Biochemist: The target is an MIP18 family-like domain-containing protein from Actinomycetota.

Target sequence: MAALAEDPSADLVRDLLHGVIDPELGIDIVELGLLREVTVQAGVARIRFTVTTPACPLSGYIEDEIHACLAQAPNLRQVLVESELEPPWRPEDMSEIARQALGWKD

Starting minibinder: SDRDMLREFLAAFQGGRISTREAVRIQTMLLYRHPGPEGRRILKRFLAALAAGDERAMREIAEEFVAHMLRKLQ

Structural biologist: None of these binders has been made or assayed, so all structures and binding effects are predictions.

Biochemist: What does Arg21Ser, in the binder's second helix, do?

Structural biologist: It is predicted to boost binding greatly, and this mutant becomes the parent. Arg21 forms salt bridges with the target's Asp11 and Asp15, whereas serine simply hydrogen-bonds to Asp15. A small polar side chain may fit against this target helix more easily than a long, charged one.

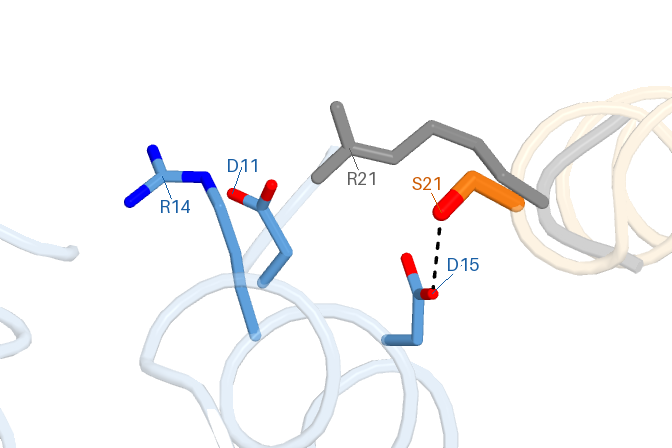
Arg21Ser, with the old side chain in gray, the new one in orange, and target residues Asp11, Arg14 and Asp15 in blue. Throughout, dashed lines are the polar contacts of just the one model drawn; the description keeps to bonds found in a majority of the models.

Biochemist: What about Ala51Ile, in the third helix?

Structural biologist: It ranks far worse, so alanine stays. Ala51 nestles against the target's Leu16 and Gln72. The mutant has no reliably modelled binding position, so I can only suspect that isoleucine is too bulky there.

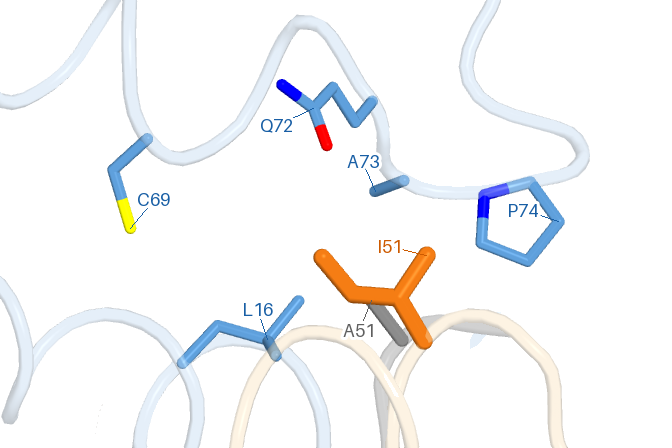
Ala51Ile beside target residues Leu16, Cys69, Gln72, Ala73 and Pro74.

Biochemist: And Ser21Asn, which keeps that position polar?

Structural biologist: Predicted binding is sharply reduced. Asparagine retains the hydrogen bond to target Asp15 and also presses against that residue, while binder Arg25 gains a salt bridge to target Glu31. Those added contacts don't explain the loss, though serine's smaller size may matter.

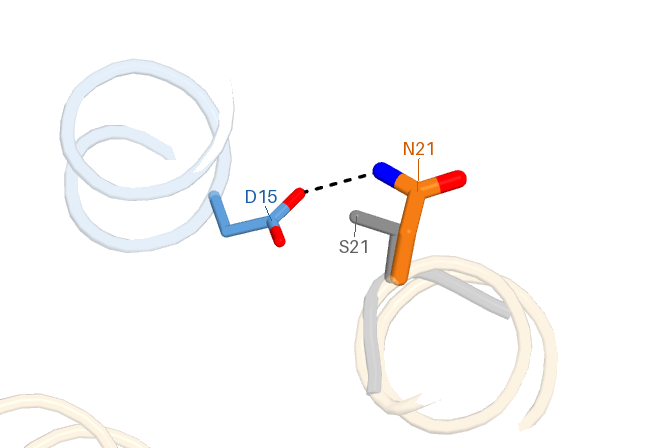
Ser21Asn beside target residue Asp15.

Biochemist: How does Thr28Arg, in the second helix, fare?

Structural biologist: The mutant is predicted to bind much more weakly. Threonine rests against target Glu31; arginine instead forms a salt bridge with target Asp28 and a hydrogen bond to the backbone of target His18. Binder Leu47 also loses its contact with His18. Accommodating the long side chain may cost more than the new polar bonds return.

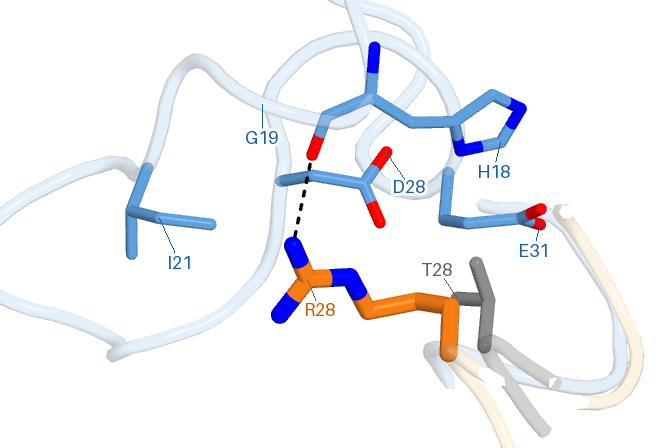
Thr28Arg with target residues including His18, Asp28 and Glu31.

Biochemist: What happens one turn earlier, with Val24Tyr?

Structural biologist: It ranks far below the parent. Val24 lies against the target's His18, and with tyrosine the complex cannot be modelled with confidence. The ring may be too large for that space, but no dependable contacts show it.

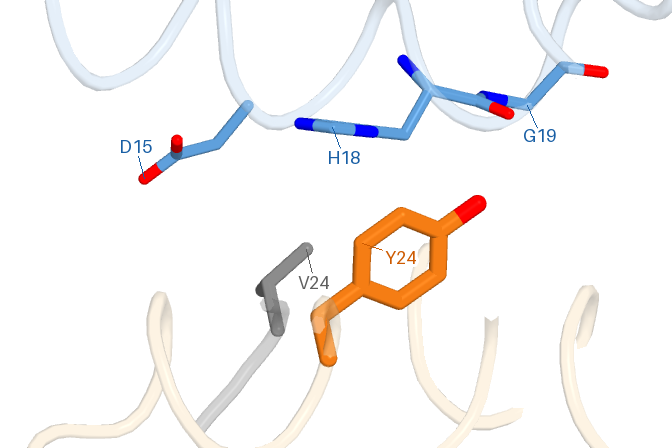
Val24Tyr near target residues Asp15, His18 and Gly19.

Biochemist: What about exchanging rings with Tyr32His, in the same helix?

Structural biologist: That is predicted to diminish binding severely. Tyr32 touches the target's Ile27, Ile97 and Ala101, and hydrogen-bonds to both the backbone and side chain of Asp28, in a target loop. Histidine keeps only Ile27 and the side-chain bond, probably because it lacks the reach. Elsewhere, binder Arg25 pairs with target Glu31, and binder Leu47 shifts from target His18 to Leu16.

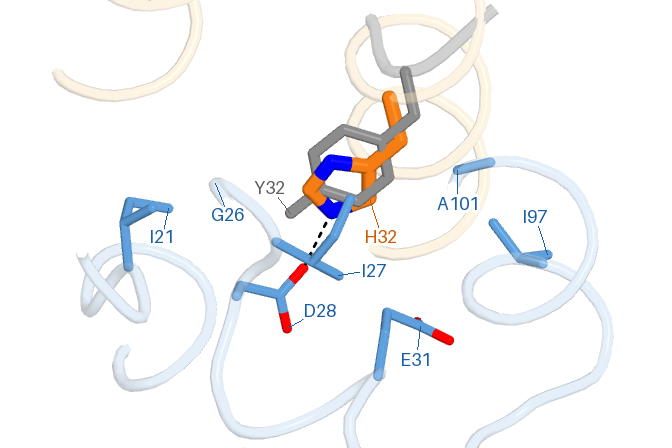
Tyr32His among target residues including Ile27, Asp28, Ile97 and Ala101.

Biochemist: And Leu47Ala, in the third helix?

Structural biologist: It ranks much worse. The parent's leucine leans on target His18, while the mutant's placement on the target is uncertain. A lone methyl group plausibly leaves too little nonpolar surface to fill leucine's space.

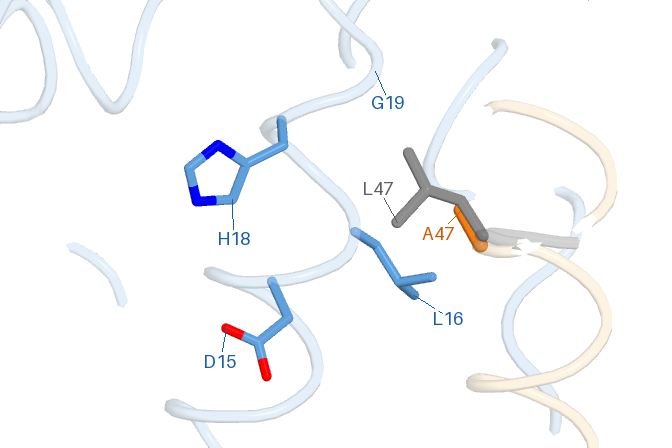
Leu47Ala facing target residues Asp15, Leu16, His18 and Gly19.

Biochemist: What does Arg40Gly do, earlier in that helix?

Structural biologist: Predicted binding is essentially unchanged, and the parent keeps arginine. Arg40 only grazes Ile21 and Gly26 in the target's loop, and glycine makes no lasting contact, so this side chain seems to contribute little.

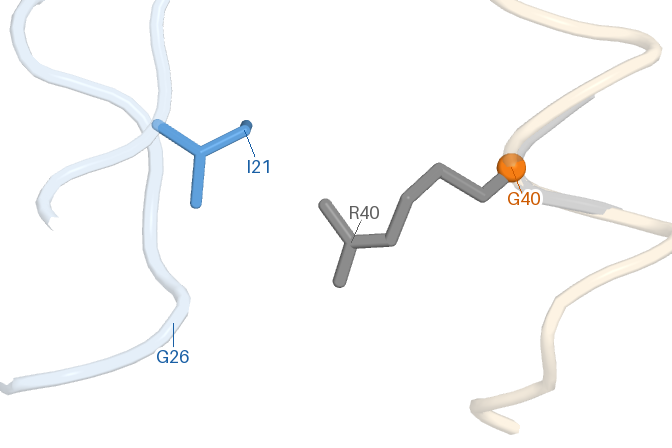
Arg40Gly near target residues Ile21 and Gly26.

Biochemist: How does Ala51Leu compare with the parent?

Structural biologist: It is expected to bind far more weakly. Leucine keeps alanine's contacts with target Leu16 and Gln72 and extends to the loop residues Ala73 and Pro74. Taken with the isoleucine result, this suggests a tight spot where extra bulk keeps the binder's helix from seating well.

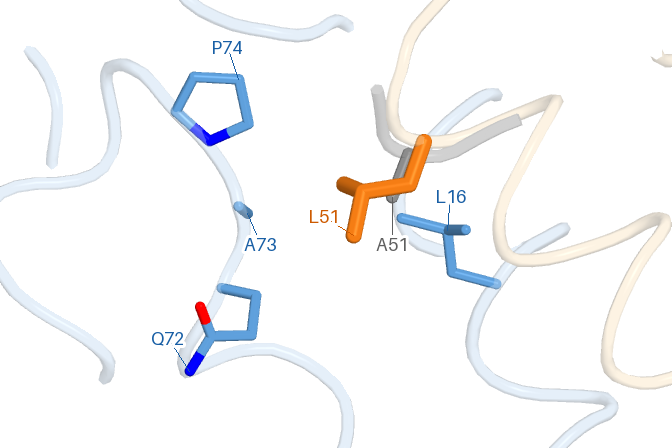
Ala51Leu beside target residues Leu16, Gln72, Ala73 and Pro74.

Biochemist: And Val24Met?

Structural biologist: Predicted binding is reduced. Methionine touches target His18 as valine does, but other contacts move. Binder Tyr32 loses target Ile97, binder Leu47 trades target His18 for Leu16, and binder Leu50 picks up target Asp15. As with tyrosine here, a side chain larger than valine may disturb the fit.

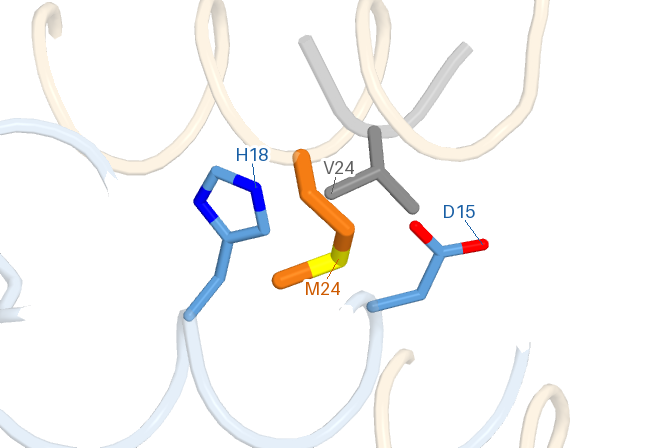
Val24Met beside target residues Asp15 and His18.

Biochemist: What is the effect of Tyr32Asn?

Structural biologist: It ranks far worse. Asparagine still touches target Ile27 and hydrogen-bonds to the Asp28 side chain, but loses the backbone bond, Ile97 and Ala101. Binder Leu47 also leaves target His18. The resemblance to histidine suggests that a shorter polar group does only part of tyrosine's job.

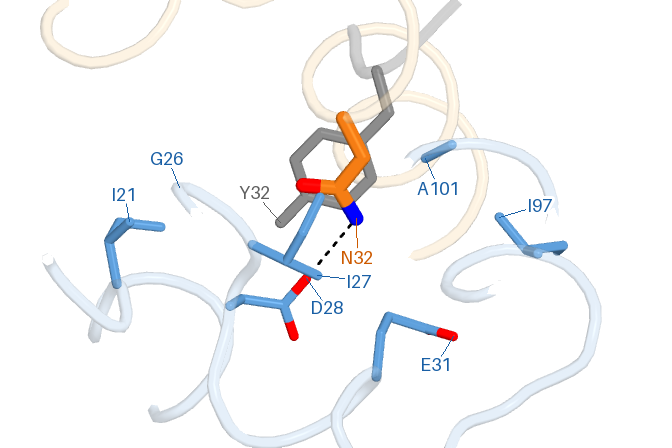
Tyr32Asn among target residues including Ile27, Asp28, Ile97 and Ala101.

Biochemist: What about Leu47Met, one nonpolar residue for another?

Structural biologist: The replacement is predicted to diminish binding greatly. Methionine settles against target Leu16 rather than His18. Leucine's branched shape may suit this surface better than either a flexible chain or alanine, although the contact shift alone doesn't account for so large a loss.

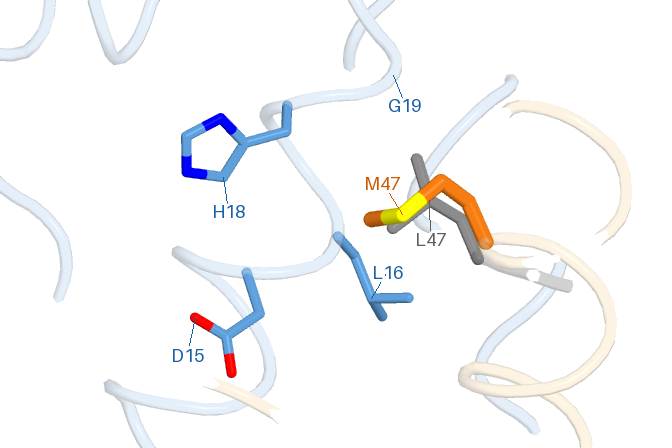
Leu47Met facing target residues Asp15, Leu16, His18 and Gly19.

Biochemist: And Leu43Phe, a turn earlier in the third helix?

Structural biologist: This mutant is predicted to bind more tightly and becomes the parent, with Ser21 retained. Leu43 has no consistent target contact, whereas phenylalanine reaches target His18, which binder Leu47 now releases. Binder Arg25 also gains a salt bridge to target Glu31. Aromatic rings often pack well against histidine, so that new contact is a plausible source of the gain.

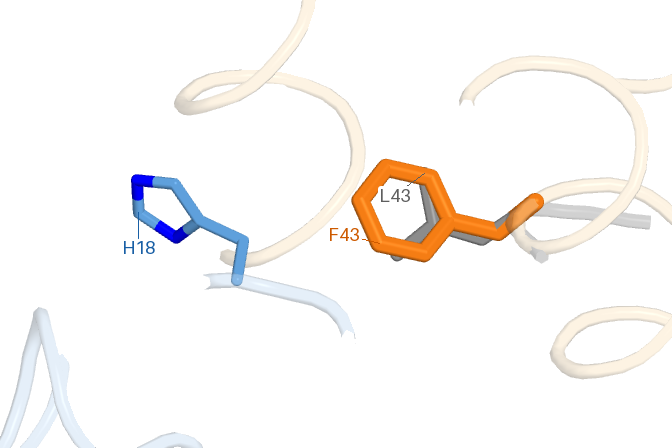
Leu43Phe beside target residue His18.

Biochemist: What does Thr20His do, in the second helix?

Structural biologist: It ranks about level with the parent, so threonine stays. Both side chains merely brush target Asp15, which suggests a position at the margin of the interface.

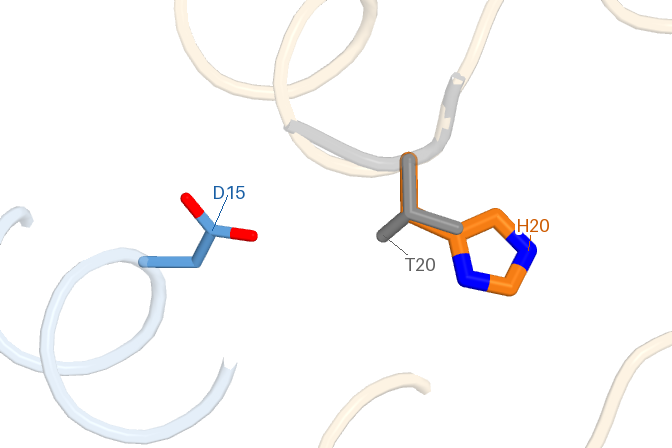
Thr20His near target residue Asp15.

Biochemist: How about Ser21Lys?

Structural biologist: Predicted binding is reduced. Lysine replaces serine's hydrogen bond to target Asp15 with a salt bridge. Arginine, asparagine and lysine all trail serine, so compactness appears to count for more than complementary charge, though the penalty does not simply follow length.

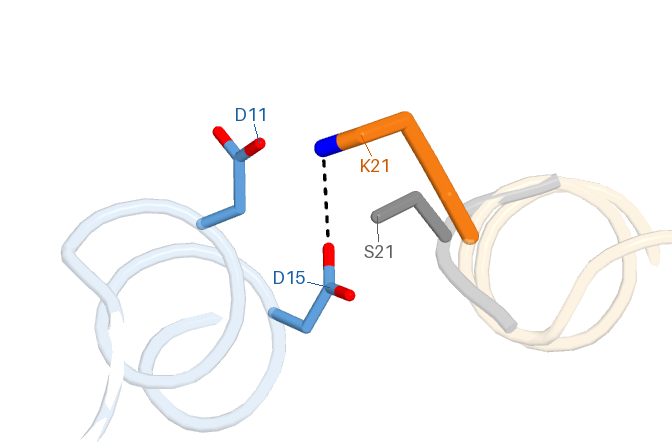
Ser21Lys beside target residues Asp11 and Asp15.

Biochemist: And Tyr32Arg?

Structural biologist: It is predicted to bind much more weakly, so tyrosine stays. Arginine reaches target Ile27 and Ala101 and hydrogen-bonds to the backbone of target Leu25, but gives up Ile97 and the bonds to Asp28. Reach alone seems insufficient without tyrosine's rigid ring and hydroxyl.

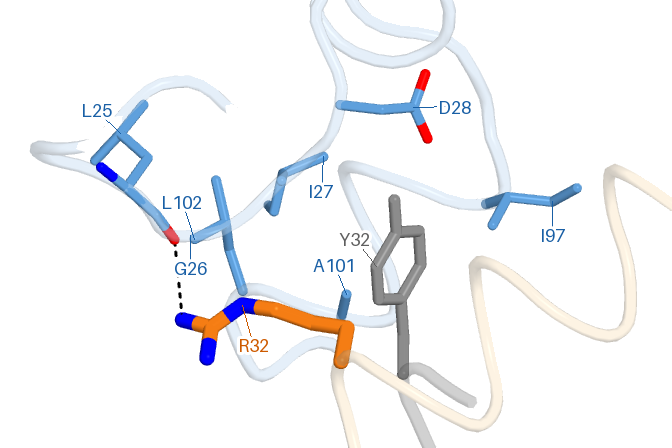
Tyr32Arg among target residues including Leu25, Ile27, Asp28, Ile97 and Ala101.

Biochemist: Which design is best overall?

Structural biologist: Arg21Ser/Leu43Phe, which ranks far better than the start and has a confidently predicted interface.

Its sequence is: SDRDMLREFLAAFQGGRISTSEAVRIQTMLLYRHPGPEGRRIFKRFLAALAAGDERAMREIAEEFVAHMLRKLQ

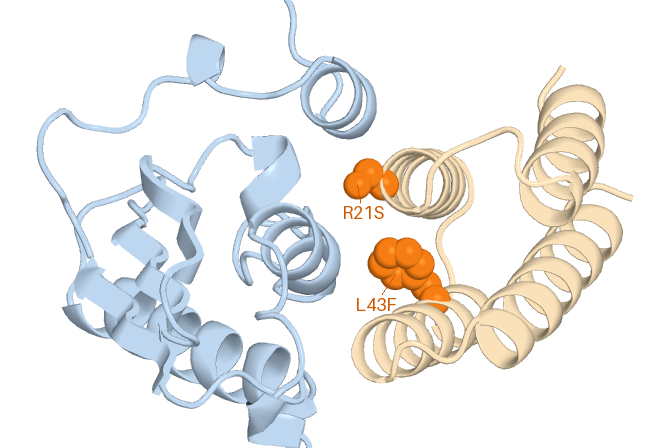
The whole final complex, with the target in pale blue, the binder in pale orange and the Arg21Ser/Leu43Phe side chains as orange spheres.

Biochemist: So what does this target want from a binder?

Structural biologist: The predictions favor closely fitted, mostly nonpolar side chains along the target helix that carries Leu12 to Gly19. In the best design, binder Val24, Thr28 and Phe43 surround target His18, while binder Leu47, Leu50 and Ala51 cover target Leu16. Nearby, binder Tyr32 spans the target's Ile27, Asp28, Ile97 and Ala101. Binder Met29 and Arg25 also touch Ile97, and Arg25 pairs with target Glu31, though no mutant probes these two residues or Leu50.

On the binder, the favored choices are a small hydrogen-bonding serine at 21, compact valine and threonine at 24 and 28, tyrosine at 32, an aromatic ring at 43, leucine at 47 and alanine at 51. Positions 20 and 40 each tolerate the one replacement examined. The predictions argue against extra bulk at 21, 24, 28 or 51, against replacing Tyr32 or Leu47, and against adding long, positively charged side chains merely because a target aspartate is within reach.